Scientist: A leucine on one helix of our target, a DUF3846 domain-containing protein, sits among the side chains of a 78-residue minibinder, with acidic residues nearby.

The target sequence is: MKAIRKLIRADGAETELHGPHALQDVRQMIGADALDTVSLADRVHVMLVDDEGILKNLPVNPAATRLYQDARGVPHQIRGDVVIVPDSDYAREA

The starting binder is: MSEAARRRERRIARYASRLEKHIAEKPEEFNEVFVEIVIRRLREFLRVAEDGRIRRRILILLAILAEIREEVRRRAAQ

Predicted complex (target, then binder):
């Protein structure tokens, strides 16, 4: 299983992340007060998004929106920067 | 009330303000998925909010979102 950790900015830029990051660090990385978690279609990774992206009127993230559509099959736009990590990074989260 | 609790309540108030503005200015951006996300978040806030004014504001917003949800469902059924 290949572990991917990356930041995808709304403008399309991608940055590789090194090592697991605490959820607090992810919140700071994308400027979120609260995160929402989306299990991705590969069942290996999750996408962490700003829970308030629409309410903050953040720019649409086309790549994140495609990942969301692939995973959930519904018309919903993801806004703002997102982080993709293996779901195992947070397996012990309550 | 602790400082952490006051910080949480301010965050809830900010969310409520953004939501109220969104309802007033961009009601067409509510769809079935988004309205359910908002309702779920408001219910989570209601579980942790201690200030009665904030709790009452959340309850009013939940009632408004229930009306919006019904309208969104009605449009989807046509």
């Amino acid at each position: 299983m290949k572990a991917i950790r990356k930041l995808i900015r709304a403008d399309g830029a991608e940055t590789e992340l090194h090592g697991p990051h605490a959820l607090q660090d992810v919140r700071q990385m994308i400027g979120a007060d609260a995160l929402d978690t989306v299990s991705l279609a590969d069942r290996v990774h999750v996408m962490l998004v700003d829970d308030e992206g629409i309410l903050k009127n953040l720019p649409v993230n086309p790549a994140a929106t495609r990942l969301y559509q692939d995973a959930r099959g519904v018309p919903h736009q993801i806004r703002g920067d997102v982080v993709i990590v293996p779901d195992s990074d947070y397996a012990r989260e309550a | 009330m602790s400082e952490a609790a006051r910080r949480r309540e301010r965050r809830i108030a900010r969310y409520a303000s953004r939501l109220e503005k969104h309802i007033a200015e961009k009601p067409e951006e509510f769809n079935e998925v988004f309205v359910e996300i908002v309702i779920r978040r408001l219910r989570e806030f209601l579980r942790v909010a201690e200030d009665g004014r904030i709790r009452r504001r959340i309850l009013i917003l939940l009632a408004i979102l229930a009306e919006i949800r019904e309208e969104v469902r009605r449009r989807a059924a046509q």

Colleague: That is target Leu55, contacted by binder Tyr15, Leu19 and Phe34, among others. The structures and the binding outcomes drawn from them are all computed, not measured. Each round is compared with the parent sequence, meaning the best design so far.

Scientist: The first mutation is Arg11Leu, in binder helix 1, where the arginine only grazes target Asp33 and Ala34. What happens?

Colleague: It gives a far poorer predicted binder, with no reliable placement on the target. Such faint contacts don't explain so large a loss.

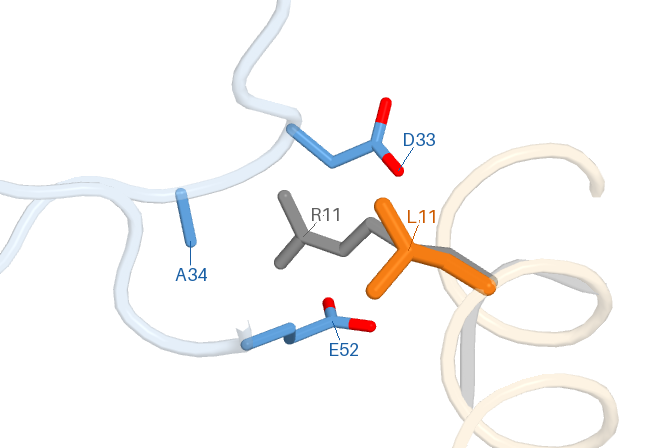
Arg11Leu laid onto the parent's pose near target Asp33, Ala34 and Glu52, with the old side chain gray, the new one orange and target residues blue. The close-ups each come from a single predicted structure, whose polar contacts are dashed; a bond that most other predictions lack is treated as absent in the text.

Scientist: What about Lys26Arg? This lysine, in the loop after helix 1, hydrogen-bonds to target Asn57.

Colleague: The variant is a better predicted binder and becomes the parent sequence. Arg26 rests against target Asn57 and hydrogen-bonds to the backbone of Leu55, while binder Arg14 gains a salt bridge to target Asp33. Arginine's longer reach and additional hydrogen-bond donors probably help it find that backbone.

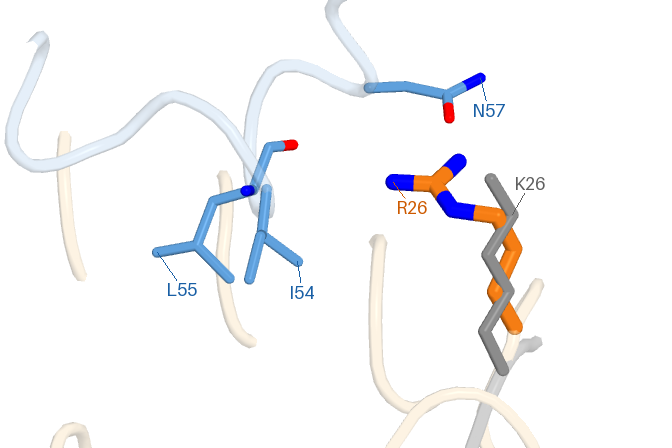
Lys26Arg with target Ile54, Leu55 and Asn57.

Scientist: Val38Met changes a helix 2 residue that has no consistent contact with the target. How does it fare?

Colleague: It is a much poorer predicted binder. Met38 reaches target Leu55, but binder Phe34 loses its contact with target His76. The longer side chain may crowd the existing packing.

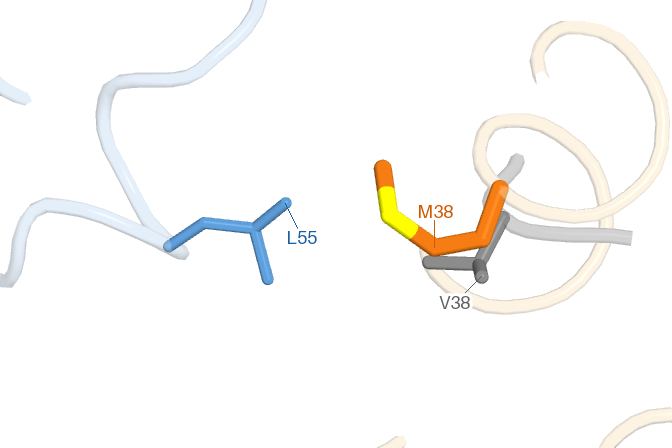
Val38Met with target Leu55.

Scientist: And Ile64Thr, in helix 3, where the isoleucine also makes no lasting target contact?

Colleague: Predicted binding is about the same, so the parent sequence stays. Threonine doesn't engage the target either, which likely explains the indifference.

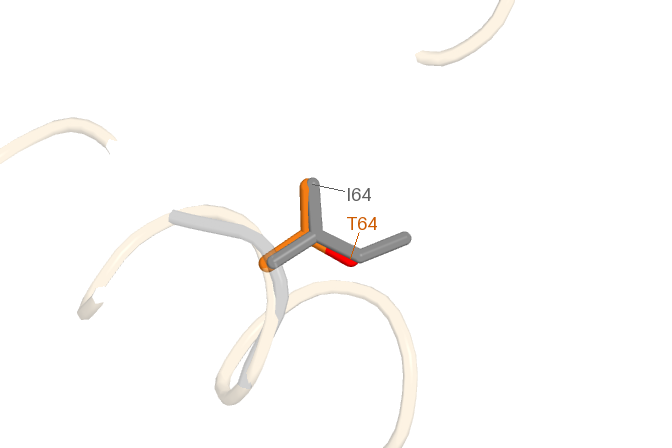
Ile64Thr, with no target residue close enough to draw.

Scientist: Next is Arg14Ile + Arg18Lys, in helix 1. Both arginines form salt bridges with target Asp33. Arg18 also pairs with target Glu52 and lies against the like-charged Lys56.

Colleague: Together they make a far poorer predicted binder, and no dependable pose emerges. Isoleucine removes a charge, and lysine may bridge the acids less well than arginine, but their effects can't be separated here.

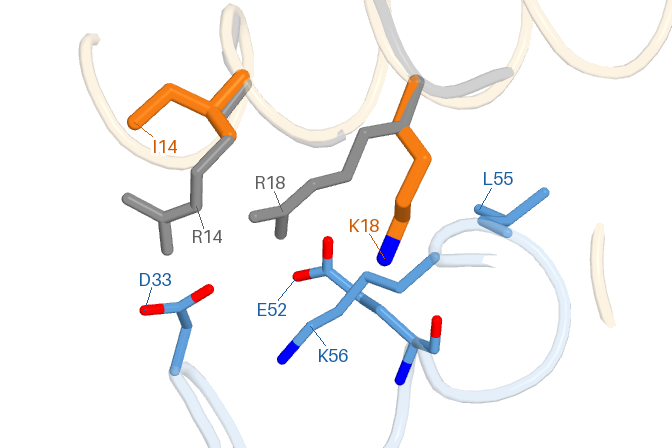
Arg14Ile + Arg18Lys laid onto the parent's pose, with target Asp33, Glu52, Leu55 and Lys56.

Scientist: What does Phe34Leu do? The ring, on helix 2, sits against target Ile54, Leu55 and His76.

Colleague: The result is a much poorer predicted binder whose position on the target is uncertain. Leucine is still hydrophobic, but probably too small to span the surface the ring covers.

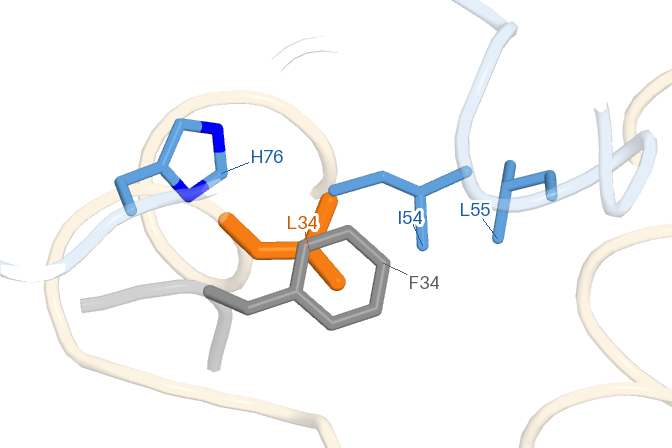
Phe34Leu with target Ile54, Leu55 and His76.

Scientist: Back in helix 1, Tyr15Gln replaces a tyrosine lying against target Glu52 and Leu55.

Colleague: That variant is a far poorer predicted binder, without a convincing docked arrangement. Glutamine can hydrogen-bond, but it lacks the broad aromatic face that presumably covers the leucine and the glutamate's carbon chain.

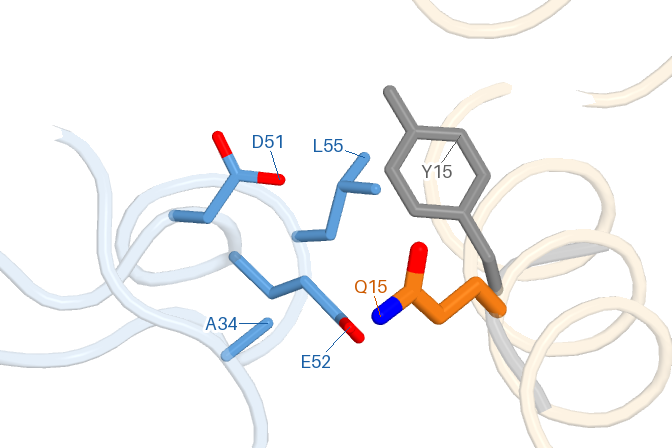
Tyr15Gln laid onto the parent's pose, with target Ala34, Asp51, Glu52 and Leu55.

Scientist: Further along that helix comes His22Met. The histidine touches target Leu55.

Colleague: This is a far better predicted binder, and it becomes the parent sequence. Met22 contacts both Ile54 and Leu55 of the target. Binder Arg26 adds hydrogen bonds to target Asn57 and the Ile54 backbone, though it now lies near the positive Arg79. A flexible, nonpolar methionine likely fits this hydrophobic patch better than a polar ring does.

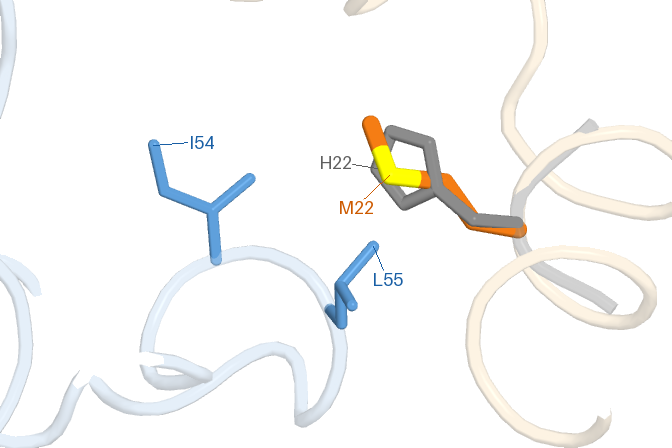
His22Met with target Ile54 and Leu55.

Scientist: How about Arg26Trp? The loop arginine currently hydrogen-bonds to target Asn57 and to the backbones of Ile54 and Leu55.

Colleague: Tryptophan makes it a much poorer predicted binder. It still leans on target Asn57, but the hydrogen bonds vanish, and binder Val33 loses contact with target Pro75. Bulk apparently cannot replace arginine's ability to donate to several oxygens at once.

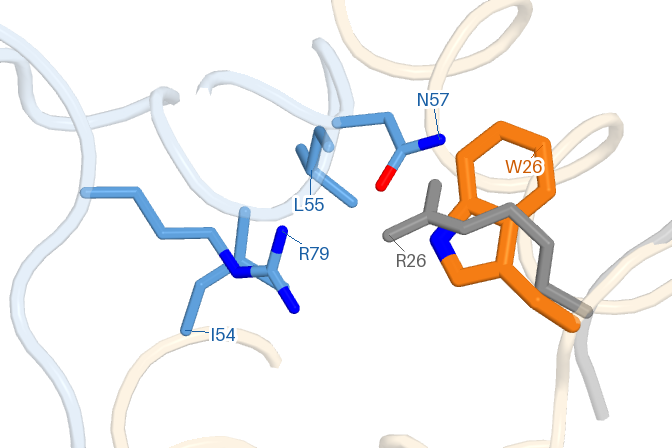
Arg26Trp with target Ile54, Leu55, Asn57 and Arg79.

Scientist: Then Arg18Glu, in helix 1. The arginine pairs with target Asp33 and Glu52 and touches Leu55 and the positive Lys56.

Colleague: A far poorer predicted binder results. It docks differently, with Glu18 against target Pro75. Repulsion from the target's acids plausibly outweighs any attraction to its lysine.

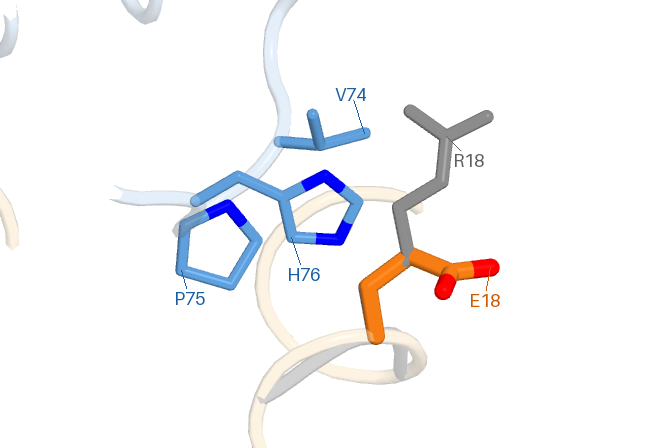
Arg18Glu with the old binder laid onto the new pose, beside target Val74, Pro75 and His76.

Scientist: Consider Leu19Tyr + Arg26Tyr. Leu19, on helix 1, contacts target Leu55, and Arg26 has its hydrogen bonds to target Ile54, Leu55 and Asn57.

Colleague: The pair yields a much poorer predicted binder that cannot be placed with confidence. Tyrosine may be too bulky at 19 and too limited a donor at 26, though neither mutation is tested alone.

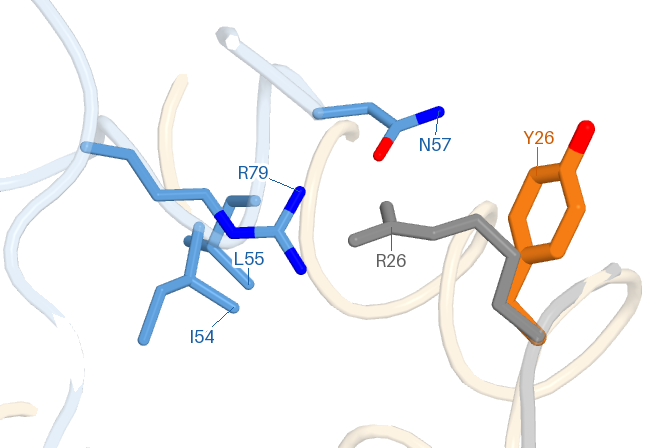
Arg26Tyr laid onto the parent's pose, with target Ile54, Leu55, Asn57 and Arg79.

Scientist: And Arg18Met + Leu19Val? Both original residues touch target Leu55, and the arginine also bridges Asp33 and Glu52.

Colleague: This too is a far poorer predicted binder. Both new side chains still reach target Leu55, and Met18 touches Glu52, but the salt bridges from position 18 are gone. Packing is also lost between binder Arg14 and target Asp33, and between binder Val33 and target Pro75. The missing charge, the shorter valine or both could be responsible.

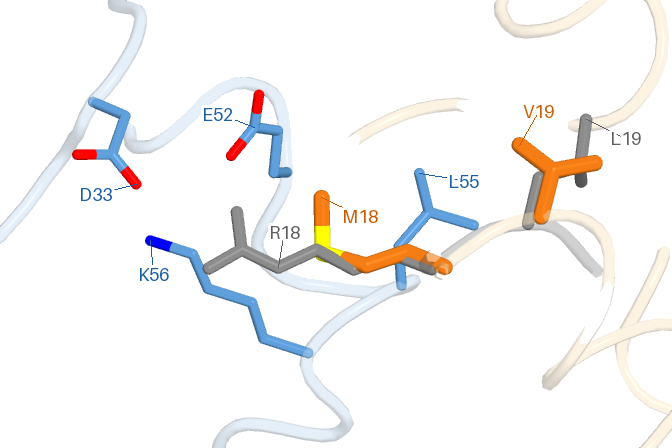
Arg18Met + Leu19Val with target Asp33, Glu52, Leu55 and Lys56.

Scientist: What comes of Arg14Glu + Arg26Tyr? Arg14 pairs with target Asp33, while Arg26 bonds to target Asn57 and the nearby backbone.

Colleague: They produce a much poorer predicted binder with no trustworthy pose. Glutamate could repel the target aspartate, and tyrosine could forfeit the loop's hydrogen bonds, but their shares are unknown.

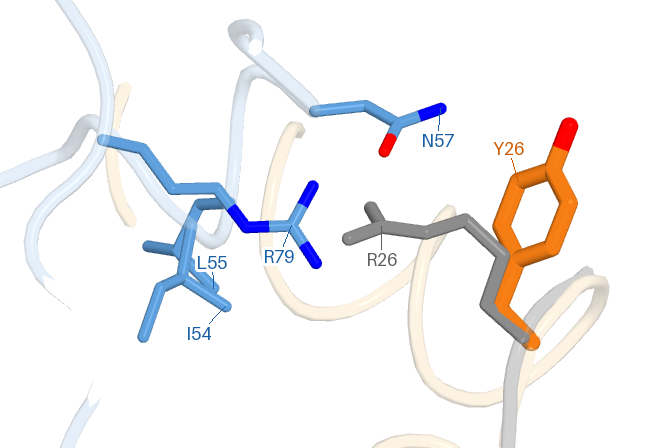
Arg26Tyr from this double mutant laid onto the parent's pose, with target Ile54, Leu55, Asn57 and Arg79.

Scientist: Now Asn31Asp + Ile37Lys. Asn31, in the loop, just brushes target Pro75, and Ile37, on helix 2, rests on target His76.

Colleague: The combination is a better predicted binder, and both mutations enter the parent sequence. Asp31 touches and hydrogen-bonds to target His76. Lys37 forms salt bridges with target Asp36 and Asp51 and a hydrogen bond to the Asp51 backbone. Binder Arg41 also gains a salt bridge to target Asp36, while binder Val33 leaves target Val74 and Pro75. The polar pairings seem to outweigh the lost packing, but neither mutation can be credited alone.

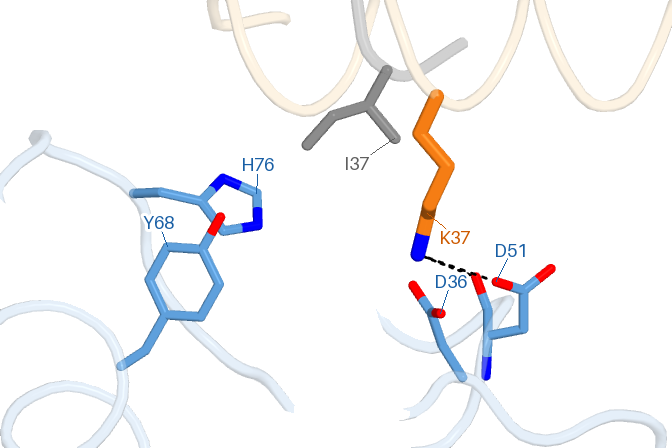
Ile37Lys with target Asp36, Asp51, Tyr68 and His76.

Scientist: What about Arg14Asn by itself? That helix 1 arginine still has its salt bridge to target Asp33.

Colleague: Predicted binding is essentially unchanged, and the parent sequence is kept. Asn14 makes no regular target contact, suggesting that the salt bridge is dispensable in this background.

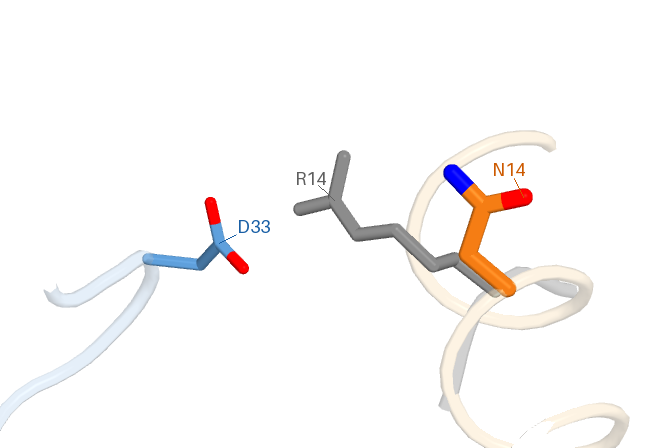
Arg14Asn with target Asp33.

Scientist: And Arg14Leu, replacing the same partner of target Asp33 with a hydrophobic residue?

Colleague: It is a comparable predicted binder, so Arg14 stays. Leucine only skims the aspartate. The position appears to tolerate neutral side chains, polar or not, perhaps because binder Arg18 also serves that acid.

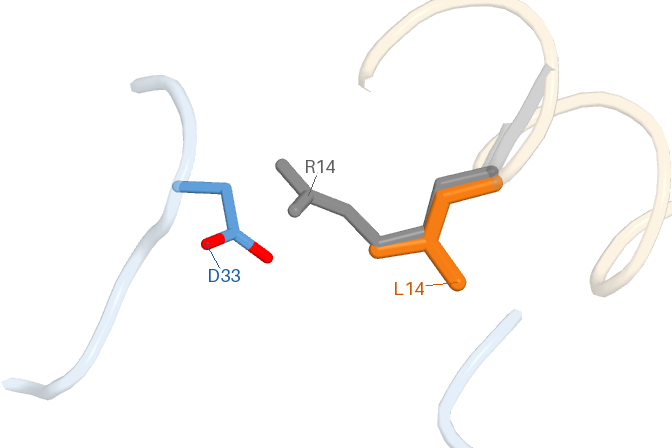
Arg14Leu with target Asp33.

Scientist: How does Arg18Gly + Arg26Lys do? Arg18 bridges target Asp33 and Glu52, and Arg26 now hydrogen-bonds to target Asn57 and the Ile54 backbone.

Colleague: It is a poorer predicted binder. Gly18 hardly reaches target Leu55, and Lys26 only grazes Asn57. Binder Met22 loses target Leu55, and binder Glu29 loses its salt bridge to target Arg79. Losing the arginines' bonds probably loosens the interface, though the contacts don't explain why the drop is milder than in the other rounds that change Arg18.

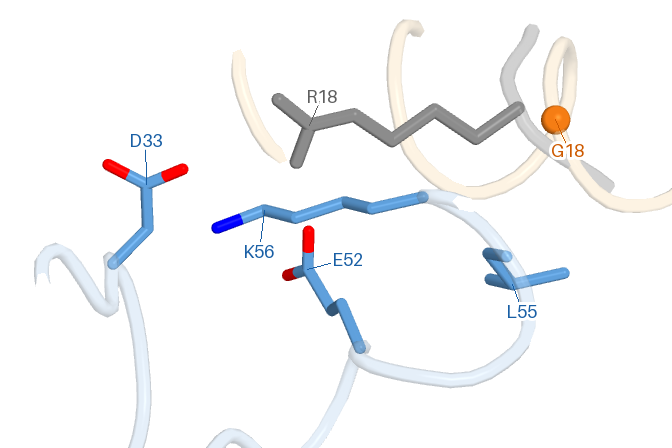
Arg18Gly with target Asp33, Glu52, Leu55 and Lys56.

Scientist: Which design comes out best overall?

Colleague: The one carrying His22Met + Lys26Arg + Asn31Asp + Ile37Lys. It is a far better predicted binder than the start, with a confidently modelled interface.

Its sequence is: MSEAARRRERRIARYASRLEKMIAERPEEFDEVFVEKVIRRLREFLRVAEDGRIRRRILILLAILAEIREEVRRRAAQ

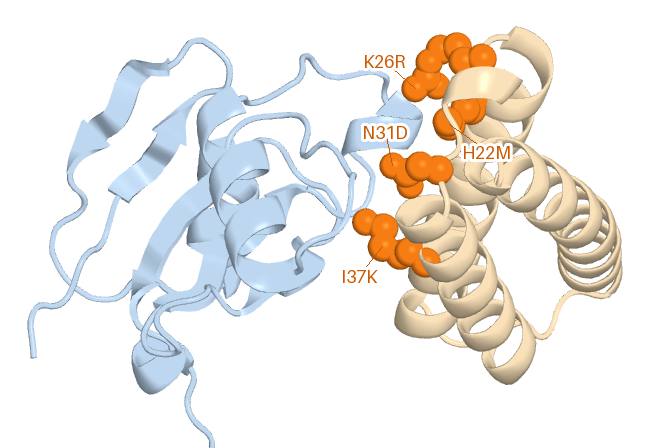
The whole final complex, with the target pale blue, the binder pale orange and the side chains that differ from the start as orange spheres.

Scientist: So what does this target want from a binder?

Colleague: The predictions favor a hydrophobic cover for target Ile54 and Leu55, with aromatic rings at binder positions 15 and 34 and methionine at 22. Binder Leu19 belongs to that cover, although it is never changed alone.

Around it, they favor well-placed polar partners. Binder Arg18 spans target Asp33 and Glu52, and binder Arg26 hydrogen-bonds to target Asn57 and the nearby backbone. Binder Asp31 and Lys37, favored as a pair, engage target His76 and the Asp36 and Asp51 patch, respectively. Binder Glu29 and Arg41 add salt bridges whose importance is untested.

The predictions argue against replacing the rings with smaller side chains, putting an acid at 18, an aromatic at 26 or methionine at 38. Leucine at 11 is also disfavored, for unclear reasons. There is more freedom at 64, which accepts threonine, and at 14, which accepts asparagine or leucine in the final design.